Substitutions in an antibody Fv against a Nif11-like leader peptide family natural product from Polyangium

Target sequence: MSKKSVEELIGRALTDVEFRKKLLAAPEATLTAEGYEAGPEVIEAIKSANPDEVNAMAQGLESQMAQRKAAS

Starting VH and VL, each numbered sequentially: VH: QVQLVQSGAEVKKPGSSVKVSCKASGGSSKLYAISWVRQAPGQGLEWMGGINRILGITNYAQKFQGRVTITADESTSTAYMELSSLRSEDTAVYYCARSKNIFAYGPHLAYVWGQGTLVTVSS VL: AIRMTQSPSSVSASVGDRVTITCRASQGIGPLLAWYQQKPGRAPKLLISTASSLQSGVPSRFSGGGSGRGFTLTISSLQLEDFATYYCQQILLVPPTFGQGTKVEIK

The predicted pose of the binder on its target:
């Protein structure tokens, strides 16, 4: 797996609600269907993530992005 | 099980710097955010900053901006916190802590804690 | 930064007592609050994530509640090993600030 591919995966999971829902519900199937290459370490990390915490991180990122946009 | 092992206690003079290490074992550290929290004698917990290398994000508490540098070495699974221009009020136990959430962009739950490193700043 | 205020600052209690600790946020944080236990000379230990989710290996006498601005940690029947300092932490925004702590002491 490449570092850039994992970074893209995380970024998409934080910003795309539908992708996030699918990814958390069925990690391997979603990664395969969407064309992501992820090793067993990454897959295990996704499976062990608390969905409420992930949703909250998505809200936090949205808030941080809004703050940066307002300041520019 | 993941463990975080920190470097040993240090005694420092005012005006100097300290660099505390935090080595992860039992898993890949690069996937998870690492943060640094300190605790002065008899005081509460104070968040200093954190790093997530996958997302390329390093954040610092405003109080420490300009004095703290948090880095990580992927090849050794070790994170570092360096605090410069030390003052007596910087005497504290310094903890590293790690997330379990690969999606942590900044704030995170501290699922795993290092044992702490006492840094004493005195003349 | 989001301010987190715990009450009480300390509580004296006996084994078997019910103890409730309160944490208030200066703004809404949804359920994004953690509770940690710290014994003297030891690192903190995560007890509860996201206001109410009990961590694996934490006794069922611990429970968390609340959302938005007001949160509680309850120990239903205090045990000898529960005498410690408890901290809440908001995990919504950087910096993820801690409450000042609540010390639970033997009466």

All structures and outcomes here were computed, so every statement about binding is a prediction rather than a measurement.

1. Changing P to M at position 107 of VH (CDR-H3) and T to Q at position 50 of VL (CDR-L2) gave a design that ranked worse than the start. VH P107 had grazed target M57, and VL T50 had lain at the edge of target N50, D52 and E53. With the longer side chains, the complex could not be modelled reliably. Losing proline's backbone constraint or crowding the target could each be responsible.

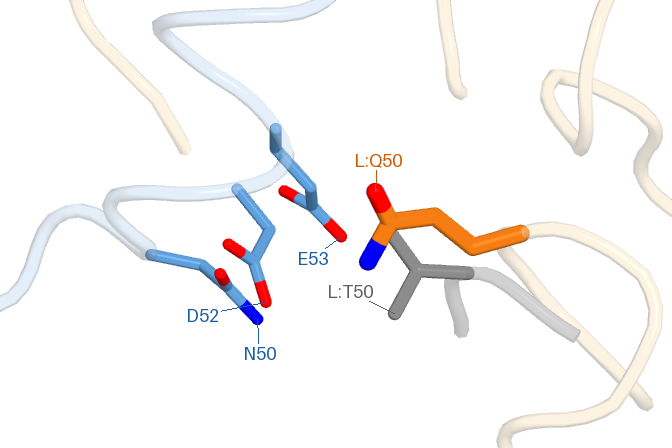
VL T to Q at position 50 near target N50, D52 and E53, with the old side chain gray, the new one orange and target residues blue. In every panel, a dashed line is a polar contact in that particular model; only those that persist from model to model count as bonds in the text.

2. This design combined Y to N at position 32 (CDR-H1) with Y to K at position 111 (CDR-H3), both in VH, and the predicted effect was negative. VH Y32 had rested against target A45, while VH Y111 had hydrogen-bonded to target E53. Lysine could in principle pair with that glutamate, but no dependable binding geometry emerged.

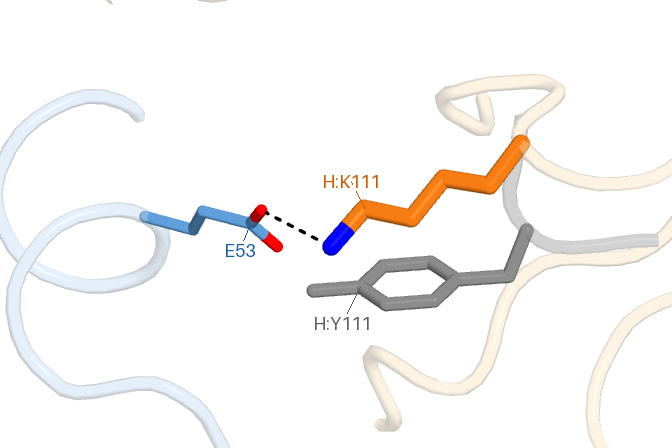
VH Y to K at position 111, with target E53.

3. On its own, Y to N at position 111 of VH was predicted to diminish binding. The binder's placement became uncertain. Asparagine can donate a hydrogen bond, but it is much shorter than tyrosine and probably could not reach target E53 from the same backbone position.

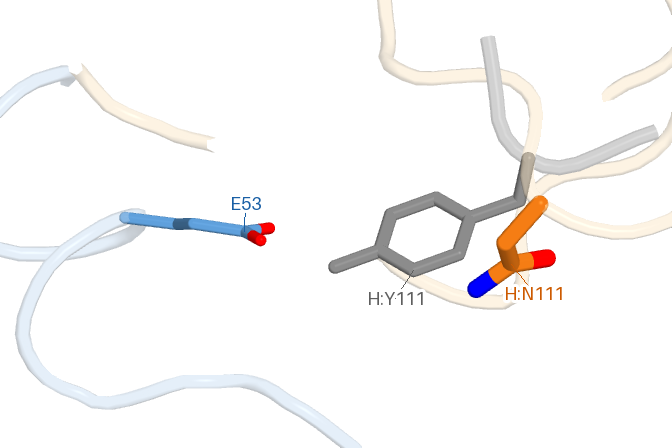
VH Y to N at position 111, beside target E53.

4. With I to L at position 54 of VH (CDR-H2) and L to E at position 93 of VL (CDR-L3), the design ranked better and became the current lead. VH I54 had contacted target V6, E7 and I10, whereas leucine kept only V6. VL L93 had skimmed target S63 and Q64, and glutamate now formed a hydrogen bond to Q64, whose amide suits a polar partner. VH Y105 also gained contact with target L14 and a hydrogen bond to Q64, and VL L32 reached target M57. Neither substitution was tested alone, so the credit could not be divided.

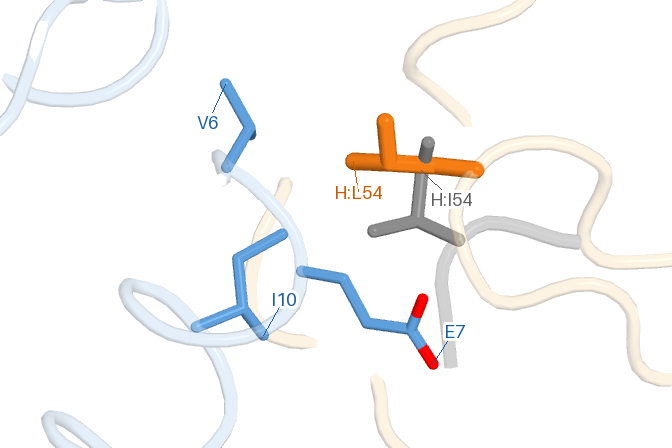
VH I to L at position 54, with target V6, E7 and I10.

5. Two VH substitutions, L to M at position 31 (CDR-H1) and L to H at position 55 (CDR-H2), had a strongly negative predicted effect. In the current lead, VH L31 lay against target E41 and V42, and VH L55 against target E7 and I10. The new design had no trustworthy docked structure. A more flexible methionine or a more polar histidine may have covered these partly hydrophobic patches less well.

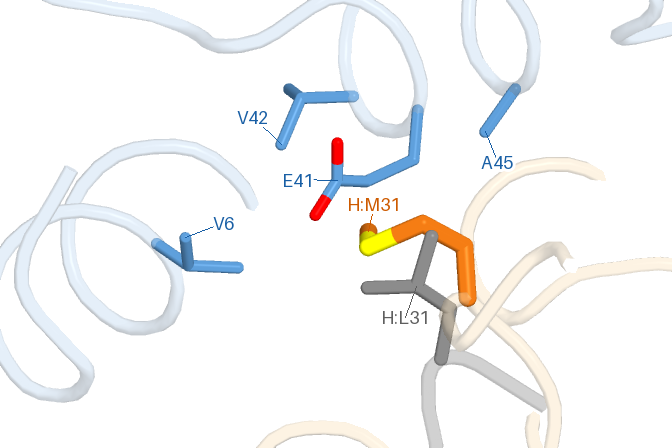
VH L to M at position 31, among target V6, E41, V42 and A45.

6. Substituting F to Y at position 103 and Y to W at position 105, both in CDR-H3 of VH, produced a design that ranked far worse. VH F103 had occupied a hydrophobic pocket lined by target I10, A13, L23, L24, I46, A49 and V54. VH Y105 had met target L14, M57 and L61 and hydrogen-bonded to Q64. No reliable pose remained. Burying a hydroxyl in that pocket would probably be costly, although the bulkier tryptophan could also have interfered.

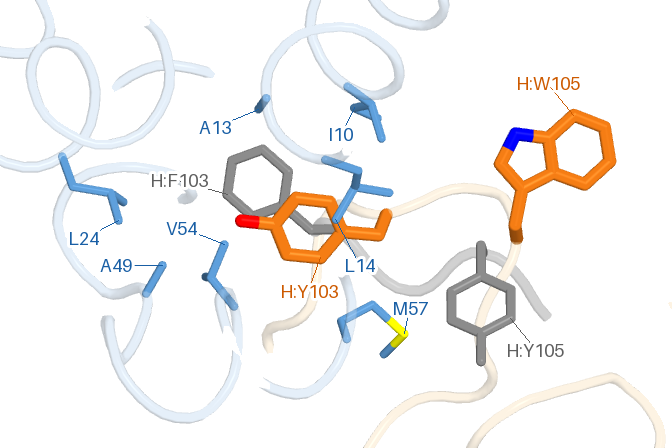
VH F to Y at position 103 and Y to W at position 105, with target I10, A13, L14, L24, A49, V54 and M57.

7. Pairing Y to N at position 32 with Y to F at position 111, both in VH, was predicted to diminish binding sharply. VH Y32 had only brushed target A45 and S48 in the current lead, and VH Y111 had hydrogen-bonded to target E53. The modelled complex was again uncertain. Phenylalanine keeps the ring but lacks the hydroxyl needed for that bond. This suggested a role for the hydroxyl, though the accompanying asparagine prevented a clean test.

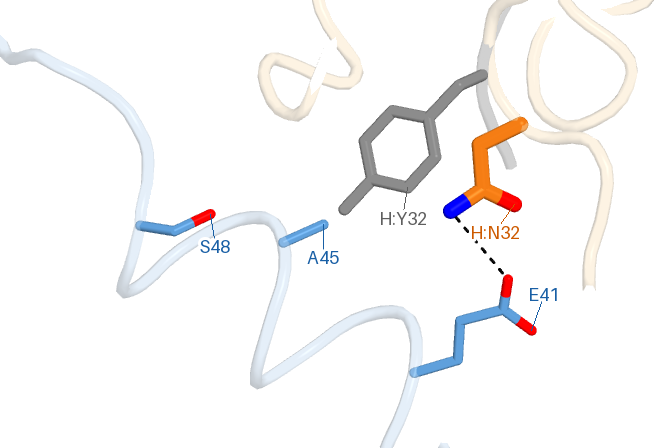
VH Y to N at position 32, near target E41, A45 and S48.

8. The next design carried Y to I at position 105 and L to R at position 109, both in CDR-H3 of VH. It ranked far worse. VH I105 retained contact with target L14 and L61 but lost tyrosine's contact with M57 and its hydrogen bond to Q64. VH R109 formed a salt bridge with target E53, where leucine had simply packed, and VL L92 lost contact with target G60. The new charge pair evidently did not outweigh the costs, which may have included stripping water from the charged groups.

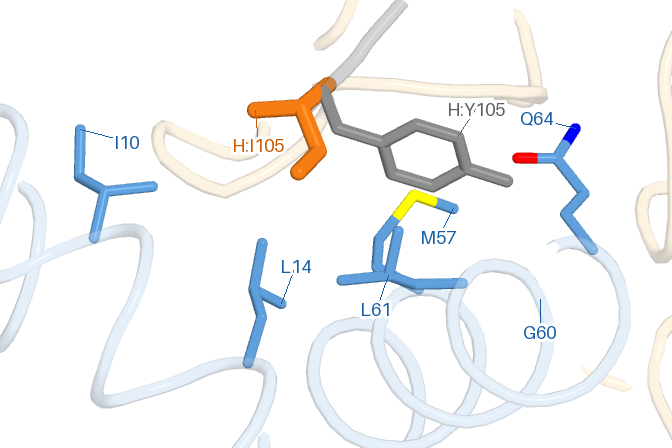
VH Y to I at position 105, with target I10, L14, M57, G60, L61 and Q64.

9. For Y to R at position 105 of VH alone, the predicted effect was negative. Arginine made only glancing contact with target Q64, giving up tyrosine's hydrogen bond there and its packing against target L14, M57 and L61. A charged side chain seemed poorly suited to this largely hydrophobic patch.

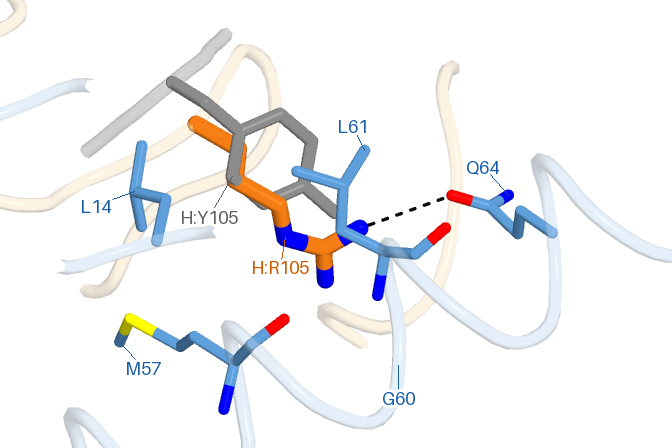
VH Y to R at position 105, with target L14, M57, G60, L61 and Q64.

10. Together, L to M at position 109 of VH and G to V at position 30 of VL (CDR-L1) were predicted to boost binding, and this design became the current lead. VL G30 had made no stable contact, while valine supplied a compact nonpolar surface against target A56 and Q59. VH M109 touched target E53 more lightly than leucine had. VH A104 gained packing against target M57 and VH Y111 against E53, although VH Y105 lost its hydrogen bond to target Q64. The valine contacts were a plausible source of the gain, but the two substitutions were not separated.

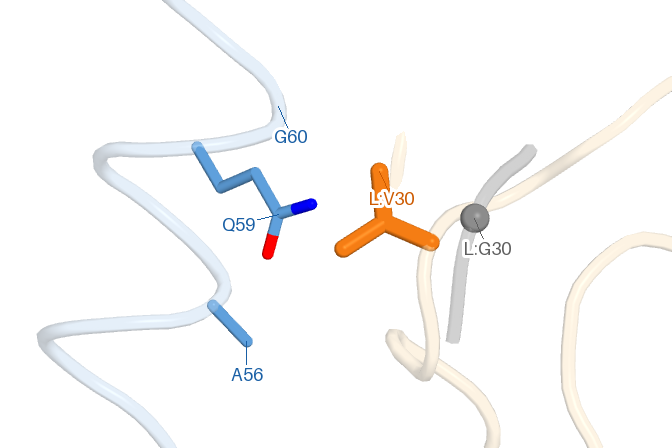
VL G to V at position 30, beside target A56, Q59 and G60.

11. A single substitution, T to M at position 50 of VL, ranked far worse. Methionine kept threonine's contact with target E53 and added A56, and VL E93 regained a hydrogen bond to target Q64. However, VH N101 lost its hydrogen bond to target E53, VH A104 left target M57, and VH L55 left target E7. The longer side chain may have pushed the target helix out of its fit with CDR-H3.

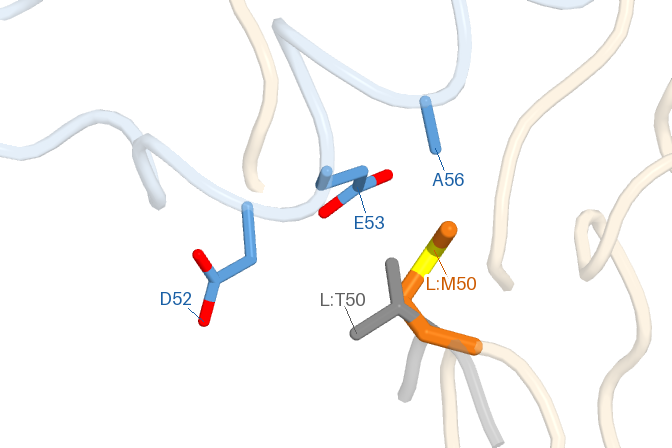
VL T to M at position 50, with target D52, E53 and A56.

12. Changing L to V at position 54 of VH and V to I at position 30 of VL had a large negative predicted effect. VH V54 gave up leucine's contact with target V6 and only grazed E7 and I10. VL I30 kept target Q59 but lost A56. In CDR-H3, VH N101 lost its hydrogen bond to target E53, while VH I102 and A104 lost contact with target I46 and M57, respectively. Small changes in shape at the edges appeared to have disturbed the centre.

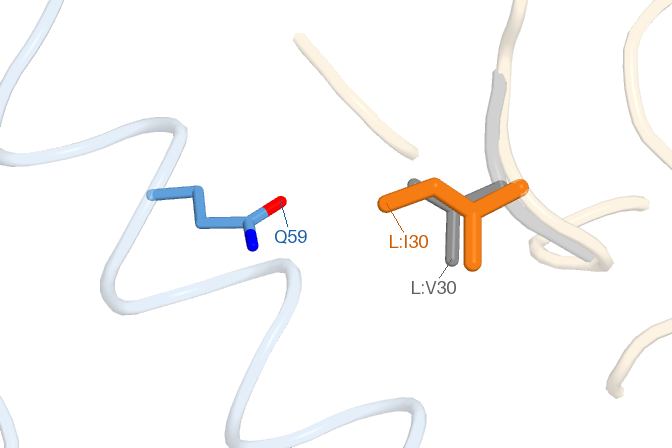
VL V to I at position 30 near target Q59, with the old binder overlaid on the new pose.

13. Made alone, Y to I at position 105 of VH ranked better, giving a new current lead. Tyrosine had contacted target L14 and L61, and isoleucine kept only L14, so the contacts did not explain the gain. An aliphatic side chain does suit a leucine neighbour, and tyrosine's hydrogen bond to target Q64 was already gone. The contrast with design 8 cast suspicion on VH R109 there, although the backgrounds also differed at VL position 30.

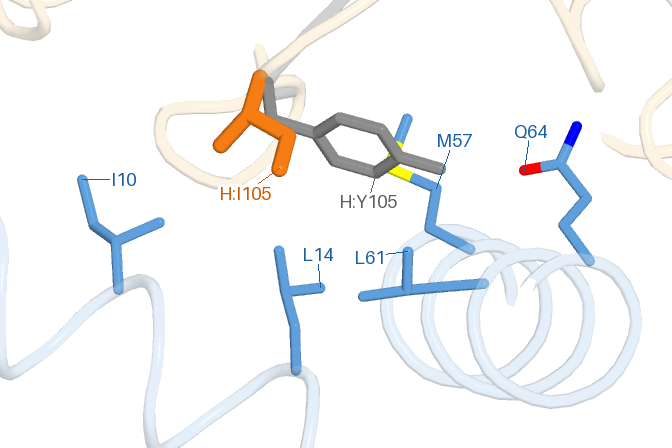
VH Y to I at position 105, with target I10, L14, M57, L61 and Q64.

14. In CDR-H1 of VH, S to A at position 28 and L to I at position 31 were predicted to diminish binding greatly. VH S28 had lightly touched target E41, and VH L31 had lain against E41 and V42. Neither replacement held a stable contact. VH L55 and M109 gained packing against target I10 and E53, respectively, but VH N101 lost its packing against target M57 and VH Y111 against E53. VH E74 also came close to target E41, a potentially repulsive pairing of negative charges.

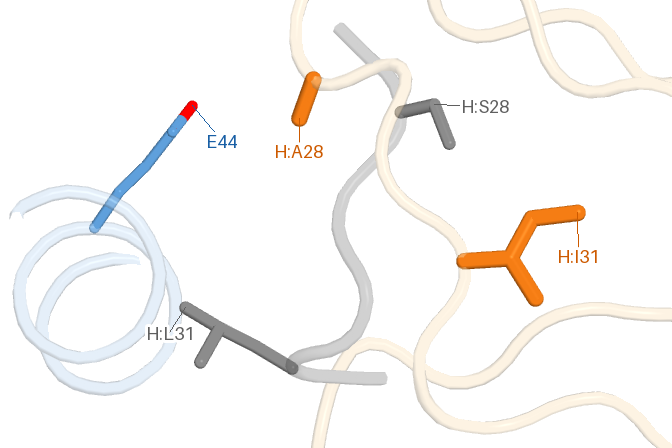
VH L to I at position 31 and S to A at position 28, with target E44 and the old binder overlaid on the new pose.

15. With P to L at position 31 (CDR-L1) and S to L at position 49 (framework), both in VL, the ranking was essentially unchanged and the current lead was kept. VL L31 grazed target Q59 where proline had grazed A56, and VL L49 turned a marginal contact with target loop residue N50 into fuller packing. VL S53 gained a hydrogen bond to target D52, VL T50 reached target A56, and VH M109 settled against target E53. These gains may have been cancelled by VL V30 losing target A56 and Q59.

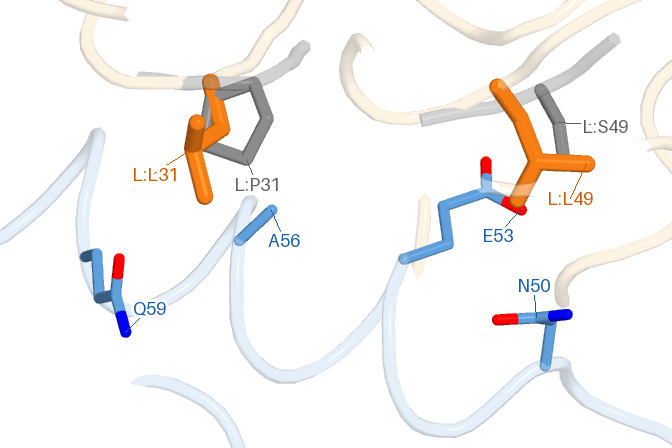
VL S to L at position 49 and P to L at position 31, with target N50, E53, A56 and Q59.

16. The design with Y to L at position 32 of VH ranked far worse. Leucine still contacted target A45, and VH K30, L55 and I102 gained contacts with target E41, I10 and V42, respectively. However, VH L31 lost target E41 and V42, and VH N101 lost its hydrogen bond to target E53. The tyrosine may therefore have helped position the neighbouring loops, which would also fit both designs that put asparagine here.

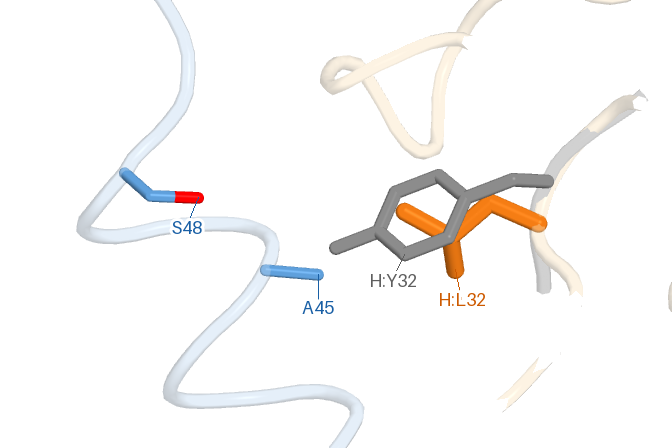
VH Y to L at position 32, beside target A45 and S48.

Design 13 was the best overall and ranked far better than the start, with a confidently predicted interface. It carried I to L at position 54, Y to I at position 105 and L to M at position 109 in VH, plus G to V at position 30 and L to E at position 93 in VL.

Final sequences: VH: QVQLVQSGAEVKKPGSSVKVSCKASGGSSKLYAISWVRQAPGQGLEWMGGINRLLGITNYAQKFQGRVTITADESTSTAYMELSSLRSEDTAVYYCARSKNIFAIGPHMAYVWGQGTLVTVSS VL: AIRMTQSPSSVSASVGDRVTITCRASQGIVPLLAWYQQKPGRAPKLLISTASSLQSGVPSRFSGGGSGRGFTLTISSLQLEDFATYYCQQILEVPPTFGQGTKVEIK

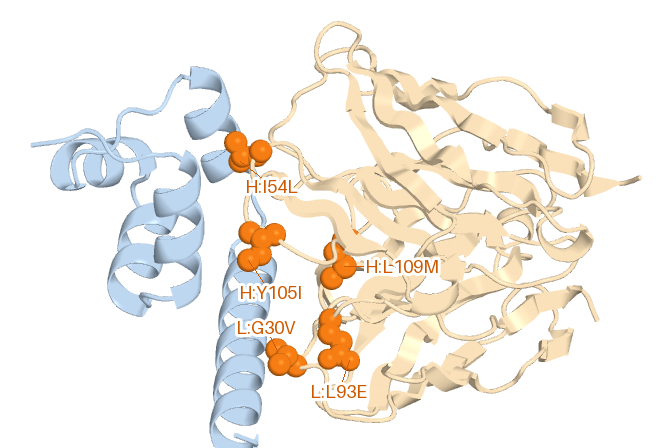
The whole final complex, with the target pale blue, the binder pale orange and side chains that differ from the start shown as orange spheres.

Overall, the predictions favored a hydrophobic CDR-H3 against this mostly helical site. VH F103 filled the pocket formed by target I10, A13, L23, I46, A49 and V54, flanked by VH I102 against target I10, A45 and I46, VH A104 against target M57, and VH I105 against target L14. Target E53 was best served by neutral hydrogen-bond donors, VH N101 and Y111, with a small VL T50 alongside. At the edges, the best design used leucines at VH positions 31, 54 and 55, tyrosine at VH position 32, and VL V30, L32 and L92 along target A56 to Q64.

The predictions argued against arginine at VH position 105, a long side chain at VL position 50, and replacing VH Y32 or Y111. Less certainly, because they came in pairs, they also disfavored a hydroxyl in the VH F103 pocket and positive charges beside target E53. A new contact was worth little when the existing ones around target E53 and M57 were lost.